# A minibinder against the PpiC domain of SurA

A loop proline stood out at this site, with three side chains of the starting binder gathered around it. The target was the PpiC domain of the chaperone SurA from Idiomarina loihiensis, and its partner a 73-residue minibinder. All structures and outcomes here were computed, not measured.

Target sequence: VQEVKARHILIKPSVILSDNKAKEMLNKYREQIASGEKTFAELAREHSADPGSASRGGDLGWARPNKYAPEFKQKVESIEQDTISEPFSTQFGWHIVEVTG

Starting binder: MEEEKEKLLLLLERFIQYYNDYKLSENEEFLYFNTGRKISSPEEVEEYREDVLKAMEFMLEKMEEVIEEIKKA

Here is the predicted structure of the unmutated complex.
């Protein structure tokens, strides 16, 4: 079983932030990264609701995908390296993820 | 002004989320990342706590900036 290196940005819906708004924000970040306006790391530090990775630009380090929640595992296993996923949800909220190694 | 208020509410909500994560880690031998991955070594737990504190400090700086913008409006 191979490890992968990944980073992500998490947005947690709440009473003030709908699921649709969370997806909209993540898609905006994808556009900003694609255009070169912002980096993944900048957006993670500024906006990610995951405190365990936000200060490290969203970096999760090396891990076997089977250690992640099912939806996260599936996404990490299916995307091409250095490609940012579309928004997807887990029990933690909405994510975009990139496999970097 | 409405845009700045929305920014502040989102920052505050996120800060509360970070604080809750910090409190959950305070007495735990193991934790779970917001990806489902288990954290079980003392070193990883301490690193997680440090990351949470850094994120909270950053959020405080951002909230101060937004408050200054609101005061200038």
């Amino acid at each position: 079983v191979q490890e992968v290196k990944a980073r992500h940005i998490l947005i947690k819906p709440s009473v003030i932030l709908s699921d649709n708004k969370a997806k909209e924000m993540l898609n905006k970040y994808r556009e900003q990264i694609a255009s070169g306006e912002k980096t993944f790391a900048e957006l993670a530090r500024e906006h990610s609701a995951d405190p365990g990775s936000a200060s490290r630009g969203g970096d999760l380090g090396w891990a076997r995908p089977n250690k992640y929640a099912p939806e996260f595992k599936q996404k990490v296993e299916s995307i091409e390296q250095d490609t940012i996923s579309e928004p997807f949800s887990t029990q933690f909220g909405w994510h975009i993820v990139e496999v970097t190694g | 002004m409405e845009e700045e208020k929305e920014k502040l509410l989102l920052l505050l909500e996120r800060f509360i989320q970070y604080y809750n994560d910090y409190k959950l880690s305070e007495n735990e031998e193991f934790l779970y990342f917001n990806t489902g991955r288990k954290i079980s070594s003392p070193e990883e737990v301490e690193e997680y706590r440090e990351d949470v504190l850094k994120a909270m400090e950053f959020m405080l700086e951002k909230m101060e900036e937004v408050i200054e913008e609101i005061k200038k409006a």

Each variant mutated the baseline, meaning the best binder so far, and was compared with it. Mutations were carried forward only where stated.

## Around the proline loop

The variant p.Arg14Lys/p.Asp51Asn changed both binder helices. Arg14 had hydrogen-bonded to the backbone of target Glu46 and His47, while Asp51 had formed a salt bridge with target Arg56. The pair tended to worsen predicted binding. No reliable pose emerged, so contacts could not explain the loss, and neither mutation could be blamed alone.

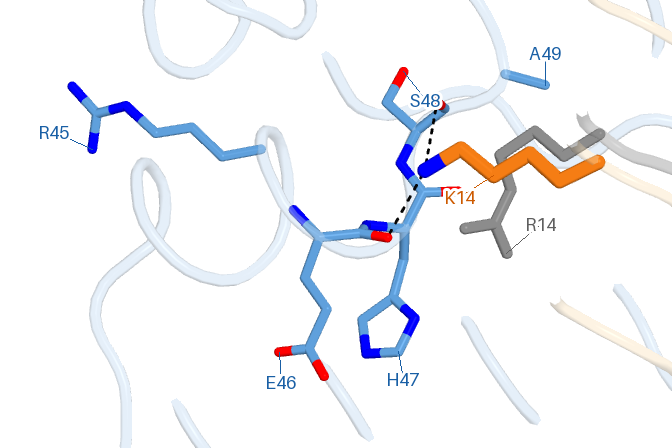
Binder p.Arg14Lys near target Glu46, His47 and Ala49, with the old side chain gray, the new one orange and target residues blue. In every panel, a dashed line is a polar contact in that particular model; some don't hold up in repeat predictions, and the text doesn't count them.

The mutation p.Thr35Val replaced a binder loop residue that lay against target Leu60, Tyr68 and Phe72 and shared a backbone hydrogen bond with Ala69. Predicted affinity was essentially flat. Valine kept those contacts and added target His8, suggesting that this largely hydrophobic pocket did not need threonine's hydroxyl.

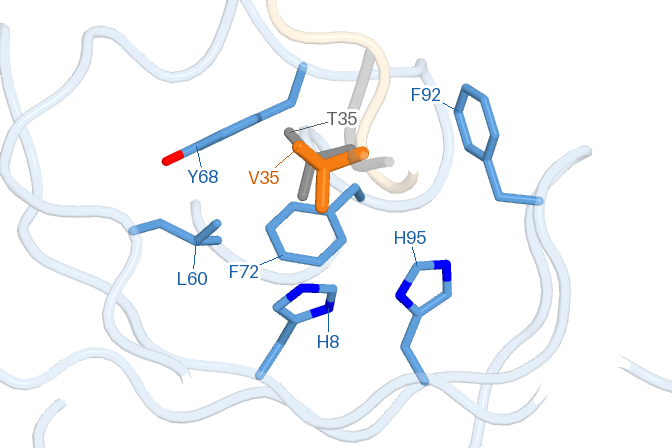
Binder p.Thr35Val among target His8, Leu60, Tyr68 and Phe72.

Next, p.Asp51Glu lengthened the acid paired with target Arg56. The modelled complex seemed just as tightly bound. Glutamate traded the salt bridge for a hydrogen bond to target Ser55, while binder Asp21 paired with target Lys12, so gains and losses may have cancelled.

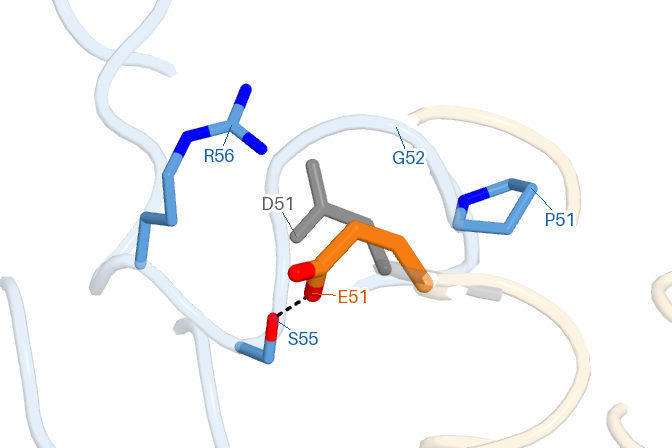
Binder p.Asp51Glu beside target Ser55 and Arg56.

## The hydrophobic pocket and the edges of the site

In p.Asn34Trp/p.Thr35Leu/p.Asp51Trp, the pocket threonine and bridging aspartate changed along with Asn34, which had touched target Leu10, Asp50 and Phe92 and hydrogen-bonded to Lys12. Carrying these, the binder was predicted to bind worse than the baseline. It could not be placed with confidence. Crowding was plausible, since all three side chains grew.

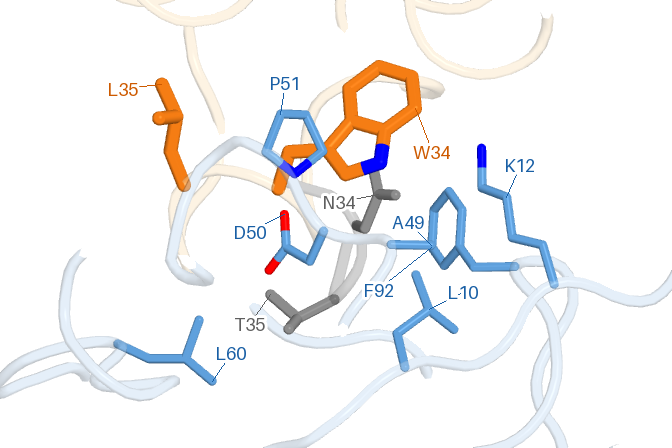
Binder p.Asn34Trp/p.Thr35Leu near target Leu10, Asp50, Leu60 and Phe92.

The mutation p.Arg37Trp put an indole where arginine had rested on target Lys67 and Tyr68. It tended to leave predicted binding alone. Tryptophan retained both partners and reached target Ala63, but the extra surface apparently counted for little.

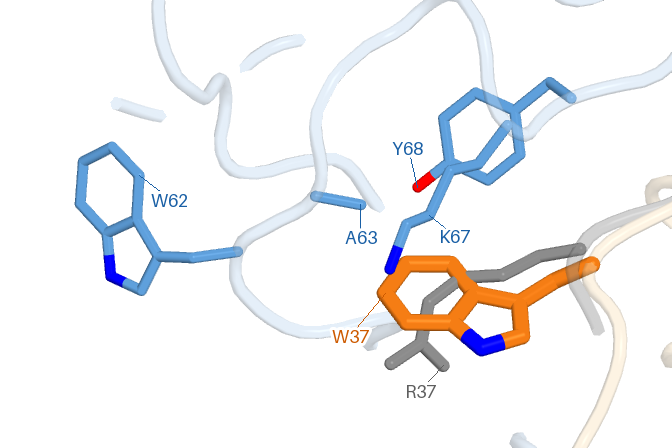
Binder p.Arg37Trp beside target Ala63, Lys67 and Tyr68.

On the binder's second helix, p.Phe58Tyr added a hydroxyl to a ring lying against target Arg45 and Glu46. Computed affinity held level. Tyrosine packed with the same residues, suggesting either ring would serve, and a new salt bridge from binder Lys62 to target Glu46 brought no evident benefit.

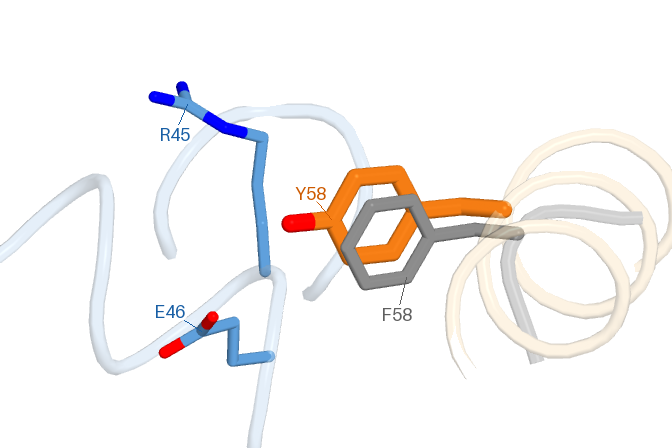
Binder p.Phe58Tyr beside target Arg45 and Glu46.

Before p.Leu10Ile/p.Thr35Glu/p.Glu47His, binder Leu10 touched target Leu17, Thr35 occupied the pocket, and Glu47 had no regular partner. With the mutations, the modelled complex seemed about as tight. Glu35 lost target Tyr68, Phe72 and the Ala69 bond, and sat near the like charge of Asp50. New bonds from binder Gln17 and Asp21 to target Lys12 may have compensated, though the contacts did not fully explain such tolerance.

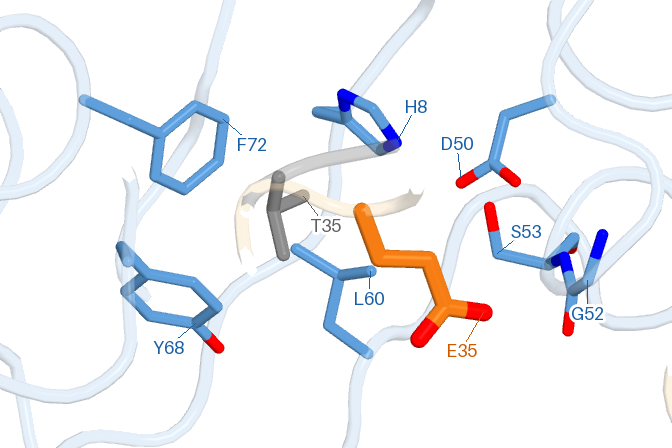
Binder p.Thr35Glu near target Asp50, Gly52, Ser53 and Leu60.

## Either side of target Asp50 and Pro51

The variant p.Arg14Lys/p.Phe33Leu/p.Asn34Ser trimmed three side chains. Arg14 had held the backbone of target Glu46 and His47, Phe33 had grazed target Gly52 and Phe92, and Asn34 had sat among target Leu10, Lys12, Asp50 and Phe92. This binder was predicted to bind better and became the baseline. Lys14 preserved both backbone bonds, Leu33 remained peripheral, and Ser34 hydrogen-bonded to target Asp50. A smaller polar residue may have fitted better there, but its contribution was not isolated.

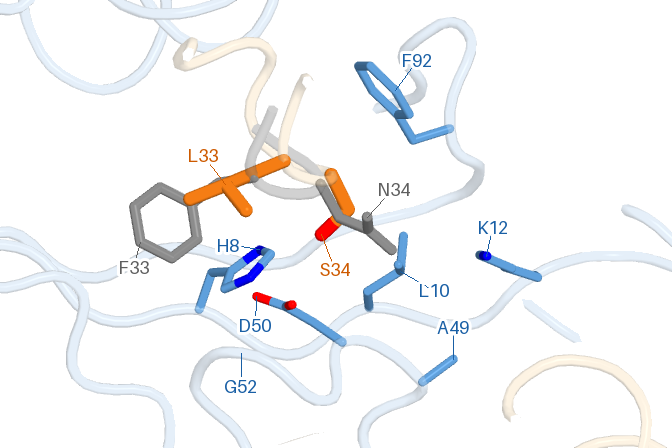
Binder p.Phe33Leu/p.Asn34Ser near target Lys12, Asp50 and Phe92.

Then p.Tyr18Phe removed the hydroxyl from a residue that covered target Ala49 and Pro51 and hydrogen-bonded to the Ser48 backbone. Predicted binding improved greatly, and the mutation was kept. Phe18 preserved the packing, binder Lys14 took up bonding to target Ser48, and Ser34 now touched target Asp50 without a hydrogen bond. Burying a hydroxyl means stripping away its water, so a plain ring may have packed more cheaply while lysine satisfied the backbone.

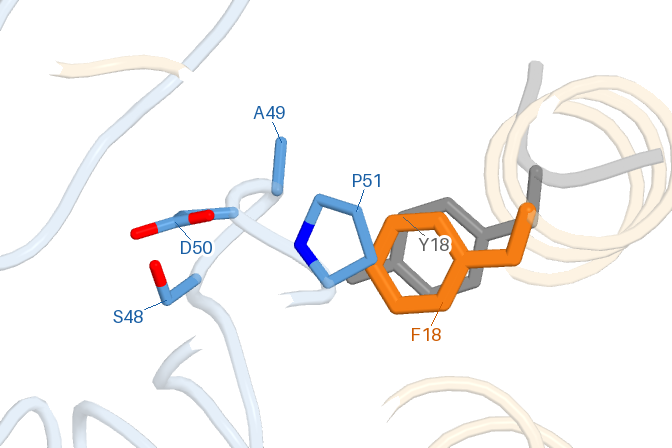
Binder p.Tyr18Phe beside target Ser48, Ala49 and Pro51.

In p.Tyr32Ile/p.Asp51Asn/p.Met59Thr, only Asp51 had made consistent contacts, with target Gly52 and Arg56. Expected affinity was about unchanged. Ile32 reached target Phe92 and Asn51 bonded to the backbone of target Gly52, but binder Lys14 lost its bonds to target His47 and Ser48, perhaps offsetting the gains.

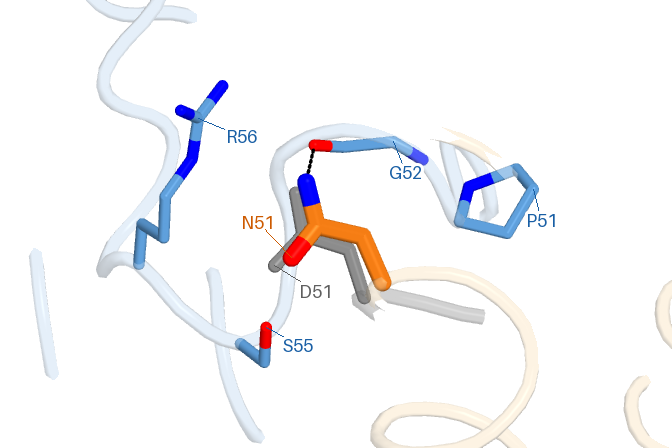
Binder p.Asp51Asn near target Gly52 and Arg56.

## The charged periphery

The variant p.Glu6Phe/p.Glu28Ala removed two acids, of which Glu6 had only brushed target Lys21 and Glu28 had lacked a stable contact. The modelled complex seemed more tightly bound, and both mutations joined the baseline. Phe6 merely grazed target Ile16 and Ala28 found no partner, so the contacts left the gain unexplained.

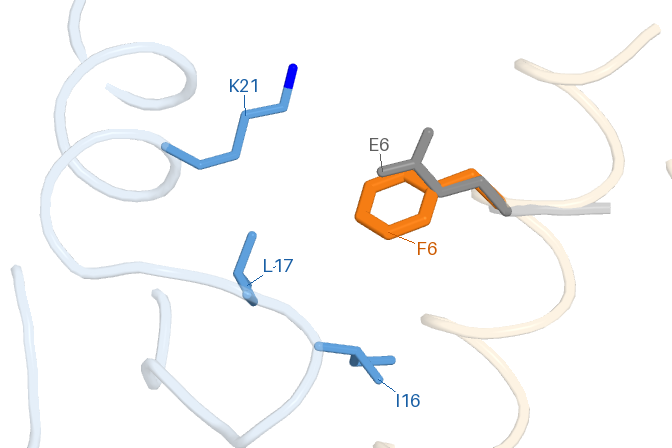
Binder p.Glu6Phe near target Ile16, Leu17 and Lys21.

On its own, p.Asp51Asn neutralized the residue that touched target Gly52 and paired with Arg56. The binder was predicted to bind like the baseline. Asn51 bonded to the backbone of target Gly52, while binder Glu47 took over the Arg56 salt bridge. The charge at binder position 51 thus appeared dispensable in this background, even with Lys14 present.

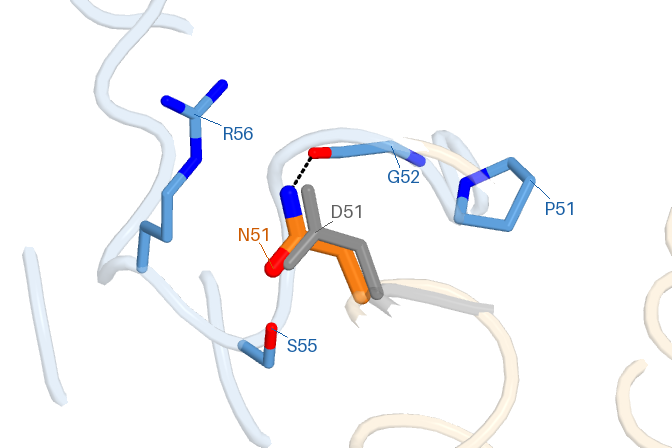
Binder p.Asp51Asn beside target Pro51, Gly52, Ser55 and Arg56.

## The binder loop and first helix

Before p.Glu13Leu/p.Asp21Phe/p.Ser34Phe, Glu13 hydrogen-bonded to target Ser14 and touched Ile16, Asp21 met target Pro51, and Ser34 lay against target Asp50. The combination made predicted binding far worse. Leu13 and Phe21 kept their packing partners, but the Ser14 bond disappeared and Phe34 only skimmed target Lys12 and Phe92. Binder Thr35 lost target Leu60 and Tyr68, and its bond to target Ala69 passed to binder Gly36. Bulk at position 34 may have pushed the loop out of register.

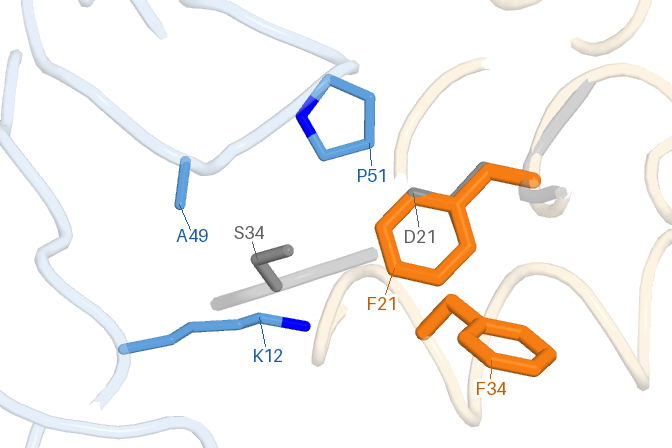
Binder p.Asp21Phe/p.Ser34Phe near target Lys12, Ala49 and Pro51, with the old binder laid onto the new pose.

The variant p.Ser34His/p.Thr35Val/p.Asp51Asn altered the residues facing target Asp50, the pocket and Arg56, respectively. Computed affinity went down. Yet His34 touched target Leu10, Asp50, Pro51 and Phe92, and Val35 stayed seated. Since the other two mutations had each been neutral alone, histidine was the likeliest cause, although valine had been tested on an earlier baseline.

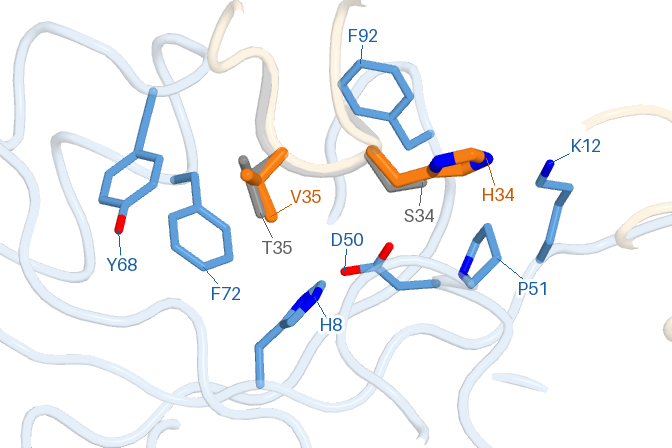
Binder p.Ser34His/p.Thr35Val among target Asp50, Tyr68, Phe72 and Phe92.

In p.Phe6Tyr/p.Phe18Trp/p.Tyr48Arg, three rings changed: Phe6 near target Ile16, Phe18 over target Ala49 and Pro51, and Tyr48 against target Pro51 and Gly52. The modelled complex seemed much more loosely bound. Tyr6 and Trp18 gained hydrogen bonds to the target backbone and Arg48 paired with target Asp50, but binder Lys14 lost its bonds to target Glu46 and Ser48. The larger ring at position 18 may have disturbed the lysine, though the three effects could not be separated.

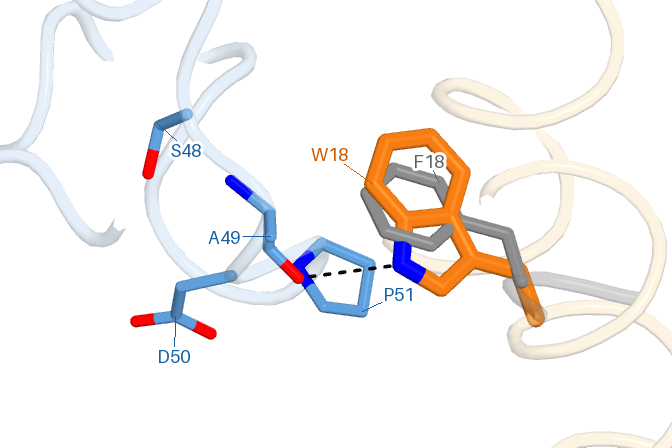
Binder p.Phe18Trp beside target Ser48, Ala49 and Pro51.

The variant p.Leu11Lys/p.Gln17Ile replaced a leucine with no persistent target contact and a glutamine that just reached target Lys12. Carrying both, the binder was expected to bind much like the baseline. Lys11 formed a salt bridge with target Glu46, while Ile17 had no partner. Salt bridges compete with water, which may explain the lack of gain.

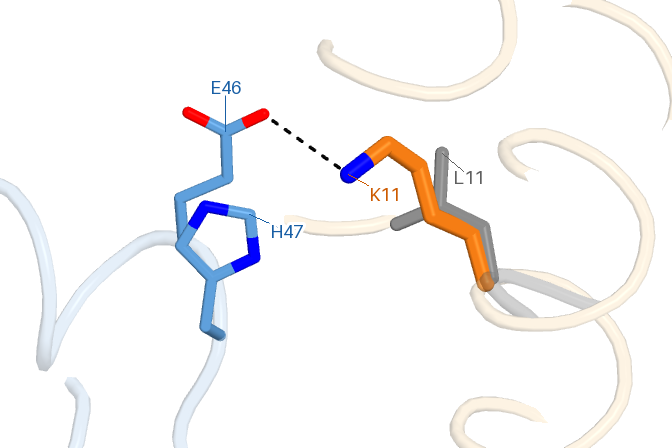
Binder p.Leu11Lys beside target Glu46 and His47.

## The whole interface

The best design carried p.Glu6Phe/p.Arg14Lys/p.Tyr18Phe/p.Glu28Ala/p.Phe33Leu/p.Asn34Ser. It was predicted to bind far better than the starting binder, with a confidently modelled interface.

Final binder: MEEEKFKLLLLLEKFIQFYNDYKLSENAEFLYLSTGRKISSPEEVEEYREDVLKAMEFMLEKMEEVIEEIKKA

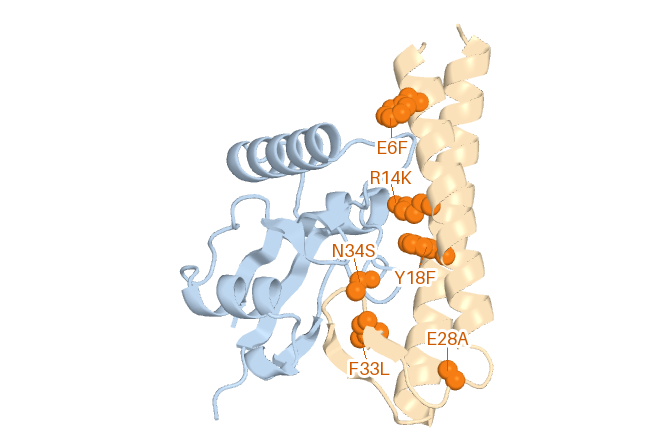
The final complex, with the target pale blue, the binder pale orange and side chains that differ from the start as orange spheres.

The predictions favored a binder that surrounded target Pro51 with Phe18, Asp21, Tyr48 and Val52, while Lys14 bonded to the target backbone from Glu46 to Ser48. Phenylalanine at position 18 was the only improvement traced to a single mutation. In the binder loop, they favored a small serine at 34, with threonine at 35 filling the pocket and bonding through its backbone to target Ala69; valine had served equally in the starting design. On the flanks, binder Leu9, Leu10 and Glu13 covered target Ile16, and an aromatic ring at 58 met target Arg45 and Glu46. Binder Phe6 and Ala28 were favored together, while position 51 tolerated aspartate, glutamate or asparagine as single changes.

The predictions argued against combinations placing a bulky ring at binder position 34 or tryptophan at 18, and extra peripheral salt bridges offered little. Additional contacts alone were a poor guide to predicted binding.